Researcher: The target is a threonine/serine exporter family protein from Enterocloster aldenensis: MEVSRYLDLFVDIGQAMLEAGAGIHRVEDTIYRLCGAYGLGRADIFAIRSLILVTIREDTGKSYTDSRRIYGIGTNMARLEELNALSRYICRERPEAAEIDSEKGRMRGEEDEGKI

The starting design is a nanobody of 126 residues: QVQLVESGGGLVQAGGSLRLSCAASGRTPIIFSYGWFRQAPGKEREIVGAIIPILEKTYYADSVRGRVTISRDYAQNTVYLQMNSLKPEDTAVYYCAASTDLTTRVSTDEDEYRYWGQGTQVTVSS

Folding the sequences together gives this model.
Amino acid sequence: MEVSRYLDLFVDIGQAMLEAGAGIHRVEDTIYRLCGAYGLGRADIFAIRSLILVTIREDTGKSYTDSRRIYGIGTNMARLEELNALSRYICRERPEAAEIDSEKGRMRGEEDEGKI
Amino acid sequence: QVQLVESGGGLVQAGGSLRLSCAASGRTPIIFSYGWFRQAPGKEREIVGAIIPILEKTYYADSVRGRVTISRDYAQNTVYLQMNSLKPEDTAVYYCAASTDLTTRVSTDEDEYRYWGQGTQVTVSS
């Protein structure tokens, strides 16, 4: 189980939800359920409008932490509905995560900022 | 099964614009990633750009950066490749590709994309 990779993805989803206007408790609950669905360990989730912080603690004592600064919150109900549907799908089907970013992201630094 | 159908290819003069569409259909889980690839005659197939629509993450190859934009139409389950300021070297068959694998970053590796469309020809005349 690659805990840090799944944690990074689940925090990405939580960040997207918060930016689309989801309530803080909804964001925390979503991350908690995603972590639980994959058995990542005991999740402590703290979210405020400017920050999401998640710590996973395994029974072995090993821990993983991910944090995300939030710069802006809007309102996008269509995106929020789709994010909610995605999170339910992930919890139900538990698809595998791809091993993409370890080679490309570190070597290139080429992520575009041109969002649509 | 996921079925991808590209459309919008054709002949265009240099400096012009063209928008390709990729429509996804069939019974499938959520498509998480789309990639646009192209293959010019006698060359290897190469990435043009990719997107993880729900996370709003994109990648564009250096050869097209600033001239192309990938977008999604949530209502029609369609991804677009808008190409502007087209050059004769953009002449190629363009392919839409998709993956249902979860990821935090877009992939530029064609082996990460399981589903492929048939391709659509783009020809840019000088």
């Amino acid at each position: 189980m690659e805990v840090s990779r799944y944690l990074d993805l689940f925090v990405d989803i939580g960040q997207a939800m918060l930016e689309a206007g989801a309530g803080i408790h909804r964001v925390e609950d979503t991350i908690y359920r995603l972590c639980g669905a994959y058995g990542l360990g005991r999740a402590d989730i703290f979210a405020i409008r400017s920050l999401i912080l998640v710590t996973i603690r395994e029974d072995t004592g090993k821990s993983y932490t991910d944090s995300r600064r939030i710069y802006g919150i809007g309102t996008n109900m269509a995106r929020l509905e789709e994010l909610n549907a995605l999170s339910r799908y992930i919890c139900r089907e538990r698809p595998e995560a791809a091993e993409i970013d370890s080679e490309k992201g570190r070597m290139r630094g080429e992520e575009d900022e041109g969002k649509i | 099964q996921v079925q991808l159908v590209e459309s919008g290819g054709g002949l265009v003069q240099a400096g012009g614009s063209l928008r390709l569409s990729c429509a996804a259909s069939g019974r499938t889980p959520i498509i998480f990633s789309y990639g646009w690839f192209r293959q010019a005659p006698g060359k290897e197939r190469e990435i043009v750009g990719a997107i993880i629509p729900i996370l709003e993450k994109t990648y564009y190859a250096d050869s097209v950066r600033g001239r192309v934009t990938i977008s999604r139409d949530y209502a029609q389950n369609t991804v677009y490749l808008q190409m502007n300021s087209l050059k004769p070297e953009d002449t190629a068959v363009y392919y839409c590709a998709a993956s249902t694998d979860l990821t935090t970053r877009v992939s530029t590796d064609e082996d990460e994309y399981r589903y492929w469309g048939q391709g659509t020809q783009v020809t840019v005349s000088s």

How does it sit on the target?

Modeller: It has no reliable placement, so its contacts are unknown. All structures and binding effects here are computed predictions, not experimental measurements. Numbering runs sequentially along each chain, without an antibody scheme. Each mutant is compared with the reference, the best design so far.

Researcher: If we introduce R105F in the binder's CDR3, should we expect an improvement?

Modeller: No, expect a decline. An aromatic ring replaces a positive charge, but neither version docks convincingly, so no contact explains the loss.

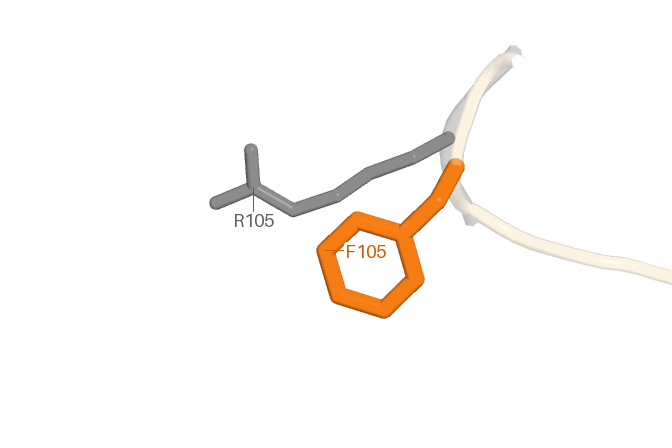
R105F, with the old binder laid onto the new pose and no target residue near enough to draw; close-ups show old side chains gray, new ones orange and target residues blue. Only one of the repeated predictions is pictured each time, with dashes for its possible hydrogen bonds; the discussion ignores those that don't recur across predictions.

Researcher: Is the effect of L102Y, also in CDR3, on affinity positive, negative, or null?

Modeller: Negative, by prediction. Tyrosine adds bulk and a hydroxyl where leucine is purely hydrophobic, and the placement remains uncertain.

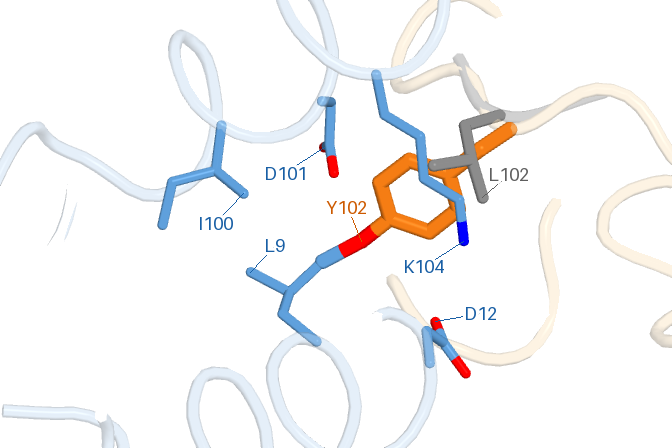
L102Y, with the old binder laid onto the new pose, near target L9, D12, I100 and D101.

Researcher: How does L102W affect recognition of the target?

Modeller: Predicted recognition suffers, again without a settled pose. Both aromatics trail leucine, which may mean this position prefers a smaller, aliphatic side chain.

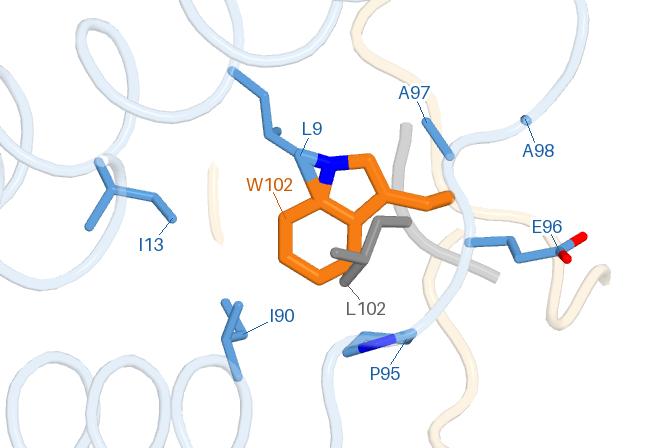
L102W among target L9, I13, I90 and P95 to A98.

Researcher: Compare I54H, in CDR2, with the reference: which should bind more tightly?

Modeller: The reference is predicted to. A polar ring replaces a branched hydrocarbon, but neither has dependable contacts to interpret.

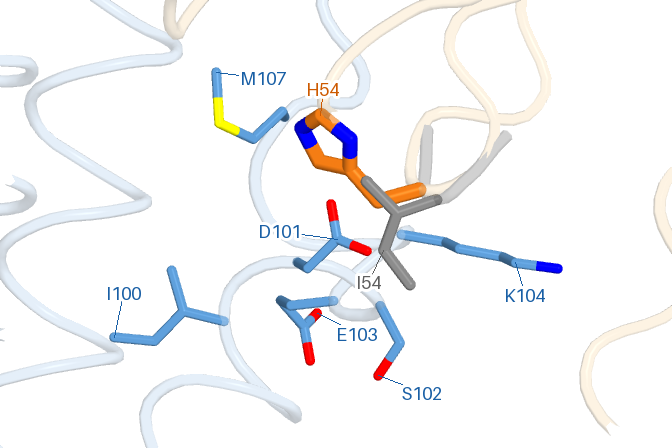
I54H, with the old binder overlaid on the new pose, near target I100 to K104 and M107.

Researcher: Should Y59W/T103F/S107R be considered a downgrade?

Modeller: Yes, a predicted downgrade. Extra aromatic surface in CDR2 and CDR3, plus a positive charge in CDR3, leaves the docking unresolved. No single replacement can be blamed.

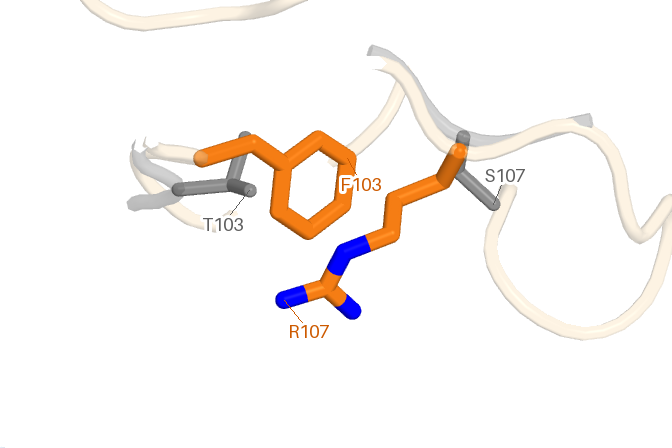
T103F/S107R, with the old binder laid onto the new pose and no target residue within drawing range.

Researcher: Should we expect T58N to improve the binder?

Modeller: No, expect it to do worse. This exchanges small polar side chains in CDR2, and with no trustworthy pose the cause stays open.

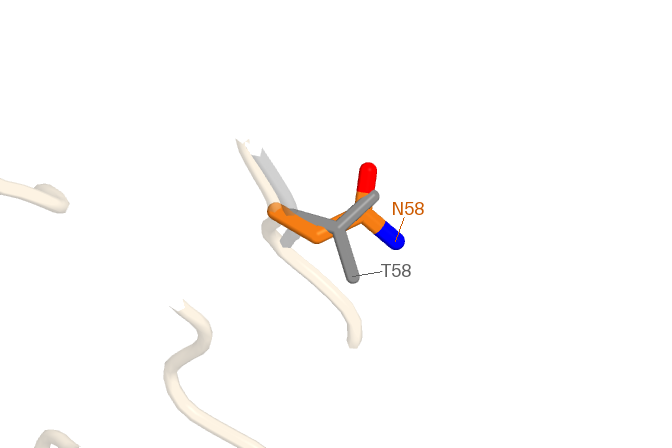
T58N, with the old binder overlaid on the new pose and no target residue close enough to show.

Researcher: Is the effect of T104Y positive, negative, or null?

Modeller: The computed effect is negative. This CDR3 position keeps a hydroxyl on a much larger side chain, and the binder still finds no definite site.

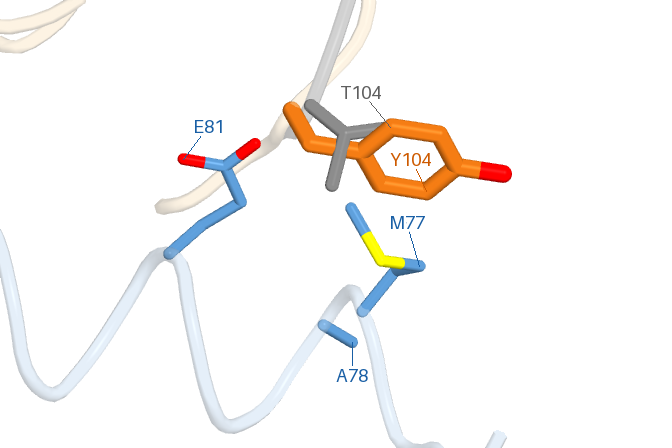
T104Y, with the old binder laid onto the new pose, near target M77, A78 and E81.

Researcher: What does R105Q do to recognition?

Modeller: Recognition is predicted to suffer, and the pose stays undetermined. Glutamine and phenylalanine both remove this CDR3 charge, hinting that it matters. The starting design remains the reference.

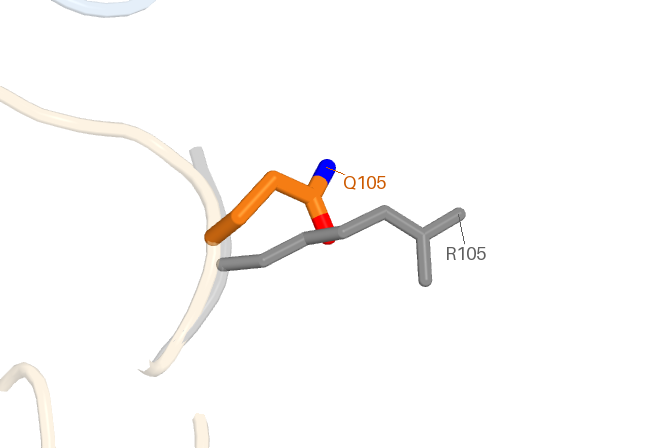
R105Q, with the old binder overlaid on the new pose and no target residue near enough to draw.

Researcher: Which should bind more tightly, T104R or the reference?

Modeller: The T104R mutant is predicted to, and it becomes the reference. Where threonine has no assignable partners, binder R104 lies against target D8 and L9, forms salt bridges with D8 and D12, and hydrogen-bonds to the D8 backbone. A long, positive side chain suits this acidic helix face, apparently enough to outweigh the like charge of nearby target R68. Tyrosine's result suggests that size alone is insufficient.

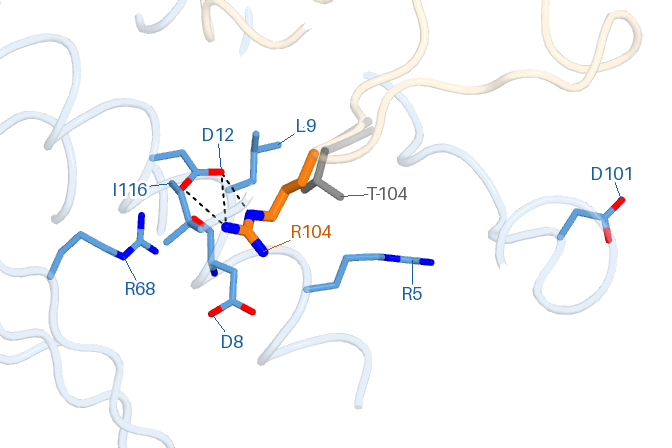
T104R with target D8, L9, D12, R68 and D101.

Researcher: Is F32I/I54P/L102R a downgrade?

Modeller: Yes, a large predicted downgrade, and the defined pose disappears. In the reference, CDR1's F32 touches target L86, while CDR2's I54 rests on target E82, L83 and L86 and hydrogen-bonds through its backbone to R79. Binder L102 nestles among target L9, I90 and P95, pairing its backbone with those of E96 and A98. Isoleucine removes a ring, proline constrains the backbone, and arginine brings charge to a hydrophobic patch. Any of these could contribute.

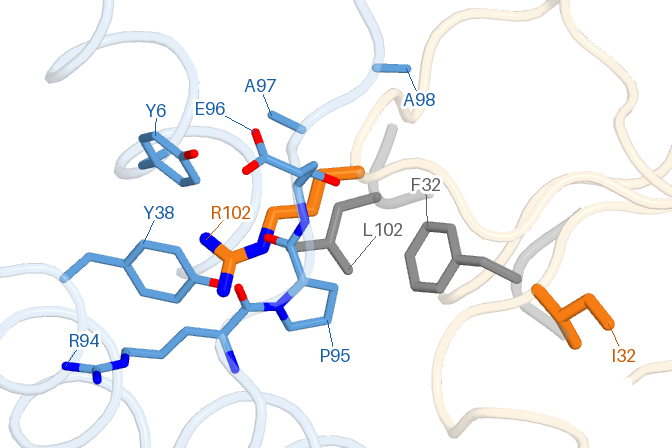
F32I/L102R, with the mutant laid onto the earlier pose, near target Y38 and R94 to A98.

Researcher: If we introduce I54M, should we expect an improvement?

Modeller: No, expect a decline. Isoleucine's contacts along target R79 to L86 give way to an uncertain placement. Perhaps, in this reference, flexible methionine holds that helix less well than a stiffer, branched side chain.

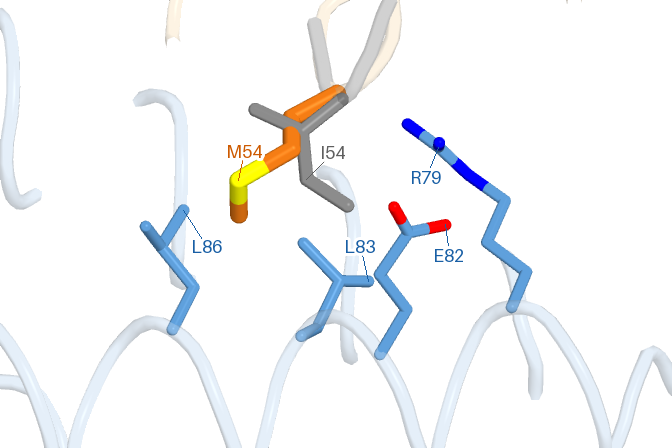
I54M, with the mutant laid onto the earlier pose, beside target R79, E82, L83 and L86.

Researcher: Is the effect of L55F/Y59R/T103S on affinity positive, negative, or null?

Modeller: Positive in the predictions, so all three carry forward. In CDR2, L55 touches only target D12, whereas F55 spreads across L9, D12 and I13. Binder Y59 leans on target E110, while R59 meets D112 and K115. In CDR3, S103 grazes target L9 and A98 as threonine does, and also I100.

The binder shifts, bringing its Y74 against target R79 and taking its own D101 off target A98. Broader hydrophobic coverage by F55 is a plausible benefit, but the credit cannot be divided.

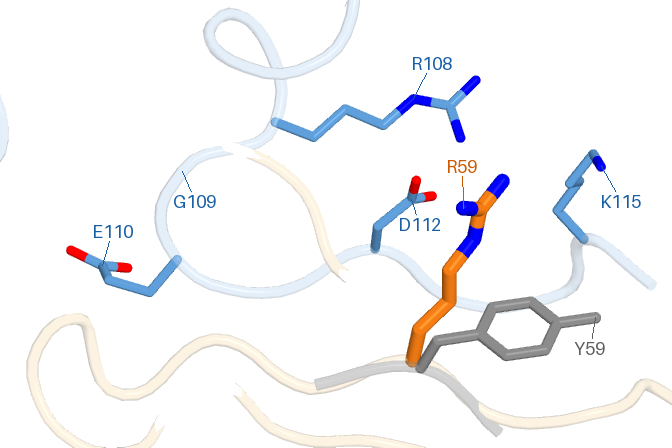
Y59R with target R108, G109, E110, D112 and K115.

Researcher: Help me understand how D101R, in the binder's CDR3, affects recognition.

Modeller: Predicted recognition improves, making this the reference. The aspartate has no lasting partner, whereas arginine lies on target A98 and hydrogen-bonds to the A97 backbone. That target loop also carries E96 and E99, so turning a negative charge positive probably suits it.

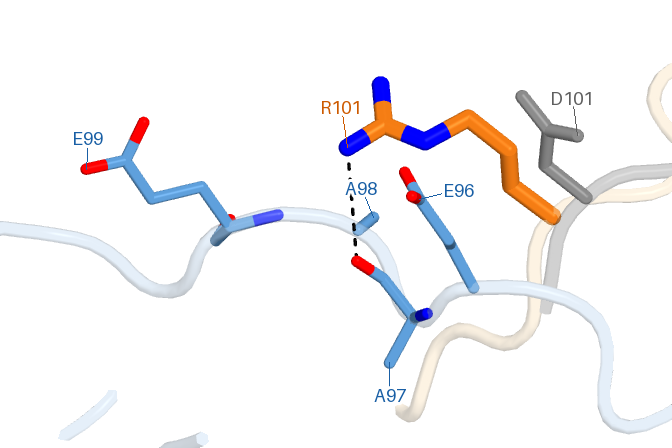
Binder D101R beside target E96, A97, A98 and E99.

Researcher: Compare I30L, in CDR1, with the reference: which should bind more tightly?

Modeller: Neither; they look equivalent in the predictions, so I30 stays. Both isomers cover target L86 and Y89, although leucine lacks the backbone hydrogen bond to Y89. Retaining the hydrophobic contact seems to be enough.

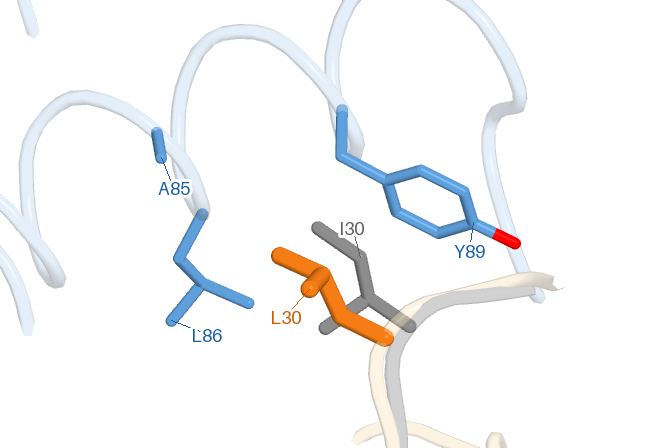
I30L with target A85, L86 and Y89.

Researcher: On the present reference, should I54M be considered a downgrade?

Modeller: No, a predicted upgrade, and it is kept. Methionine retains the contact with target L86 and the backbone hydrogen bond to R79, but trades E82 and L83 for I13. Elsewhere, binder R101 gains packing against target A97, and binder F32 leaves target L86.

The same replacement loses without L55F/Y59R/D101R/T103S. Those changes and the shifted pose may let the longer side chain bridge target I13 and L86, so a replacement's value can depend on its surroundings.

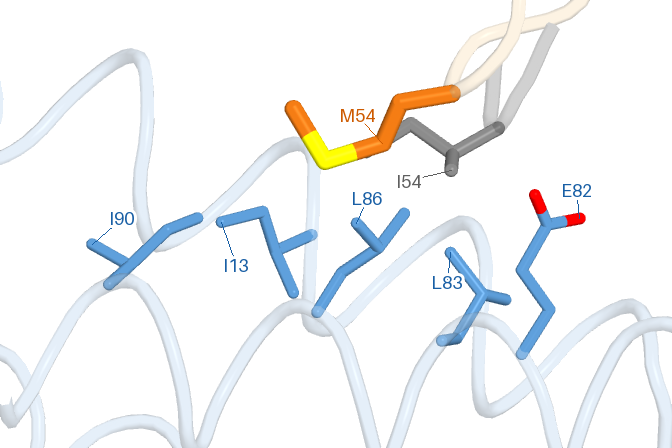
I54M among target I13, E82, L83, L86 and I90.

Researcher: Should we expect F32L/T58D/S103D to improve the binder?

Modeller: No, expect a steep decline. Binder F32 sits against target Y89, I90 and P95, while leucine only brushes L86 and P95. Binder position 58 goes from skimming target G114 and K115 to resting on K115. Binder S103 hydrogen-bonds to target D101, but aspartate lies on A98 instead, and neighbouring binder R104 loses its packing and backbone hydrogen bond to target D101. Lost aromatic packing and repulsion between the aspartates are both plausible causes, though neither is isolated.

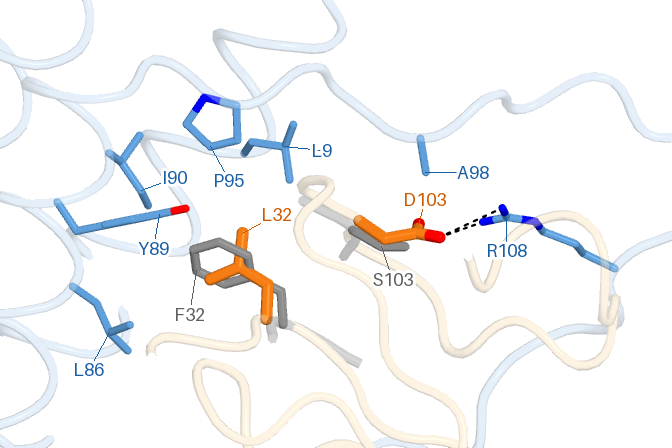
F32L/S103D with target L86, Y89, I90, P95 and A98.

Researcher: Is the effect of R104S positive, negative, or null?

Modeller: Strongly negative, as modelled. Binder R104 spans target D8, L9, D12 and D101, with a salt bridge to D12. Serine instead hydrogen-bonds to target E82 in an altered pose. Binder I30 loses its backbone bond to target Y89, and binder F32 slides from target Y89 and I90 to L86. These distant changes suggest that the arginine helps position the whole nanobody.

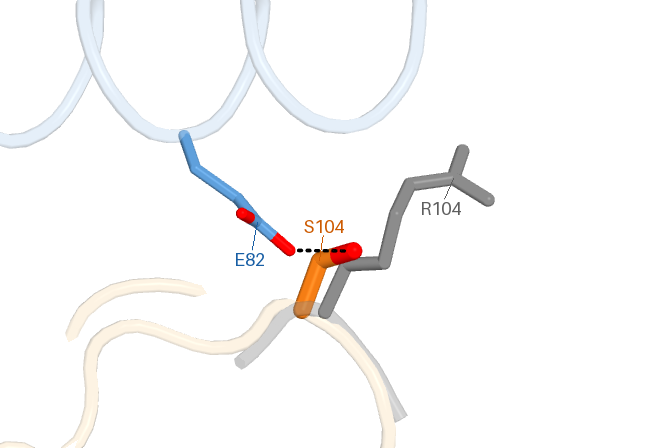
R104S, with the old binder laid onto the new pose, beside target E82.

Researcher: How does R104T affect recognition?

Modeller: Predicted recognition suffers greatly. The restored threonine hydrogen-bonds to target R79, away from arginine's site at D8 and D12. As the binder moves, its I30 loses the bond to target Y89, and its F32 exchanges target I90 and P95 for L86. Like serine, threonine presumably lacks the reach and charge for the acidic patch, and the other retained replacements do not compensate.

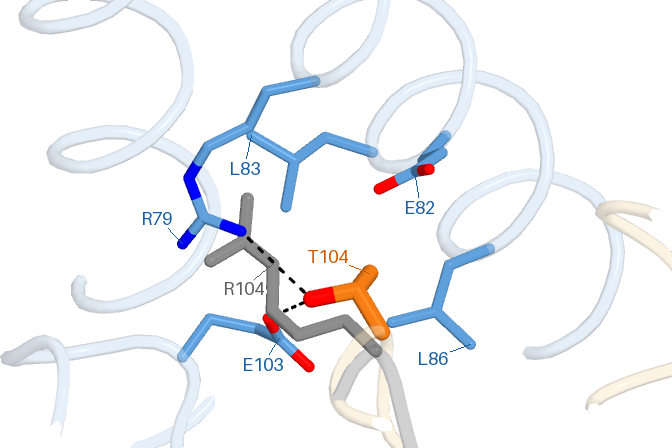
R104T, with the old binder overlaid on the new pose, near target R79, E82, L83 and L86.

Researcher: Which design is best overall?

Modeller: The I54M/L55F/Y59R/D101R/T103S/T104R mutant, which is predicted to be far better than the start and has a confidently modelled interface: QVQLVESGGGLVQAGGSLRLSCAASGRTPIIFSYGWFRQAPGKEREIVGAIIPMFEKTRYADSVRGRVTISRDYAQNTVYLQMNSLKPEDTAVYYCAASTRLSRRVSTDEDEYRYWGQGTQVTVSS

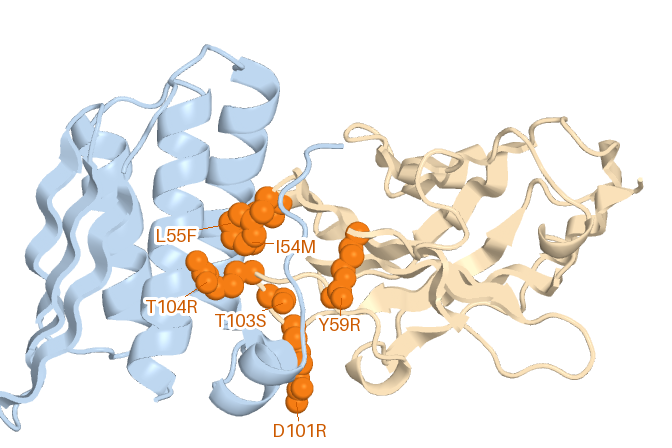
The whole final complex, with the target pale blue, the binder pale orange and side chains that differ from the start as orange spheres.

Researcher: What does this target want from a binder?

Modeller: The predictions favor long, positive CDR3 side chains facing the target's acidic residues. The clearest case is binder R104 at target D12. Binder R101 also forms a salt bridge with target E96, and binder R105 with target D101, which hydrogen-bonds to the binder's small, neutral S103. Among these, binder L102 supplies aliphatic packing against target L9, I90 and P95, plus backbone pairing with the adjacent loop.

They also favor hydrophobic cover for the target helices: isoleucine or leucine at binder position 30 for L86 and Y89, phenylalanine at 32 for Y89 and I90, and phenylalanine at 55 for L9 and I13. Support for both rings comes only from combined replacements. Methionine at 54 reaches target I13 and L86, but is favored only in the later background. Salt bridges from binder E56 to target R79 and from framework R72 to target E82 complete the pattern, though no mutant tests them.

The predictions argue against short or uncharged residues at binder position 104, removing the charge at 105, and large aromatics at 102. They also disfavor combinations that shrink F32 while adding proline at 54 and arginine at 102, or acids at 58 and 103.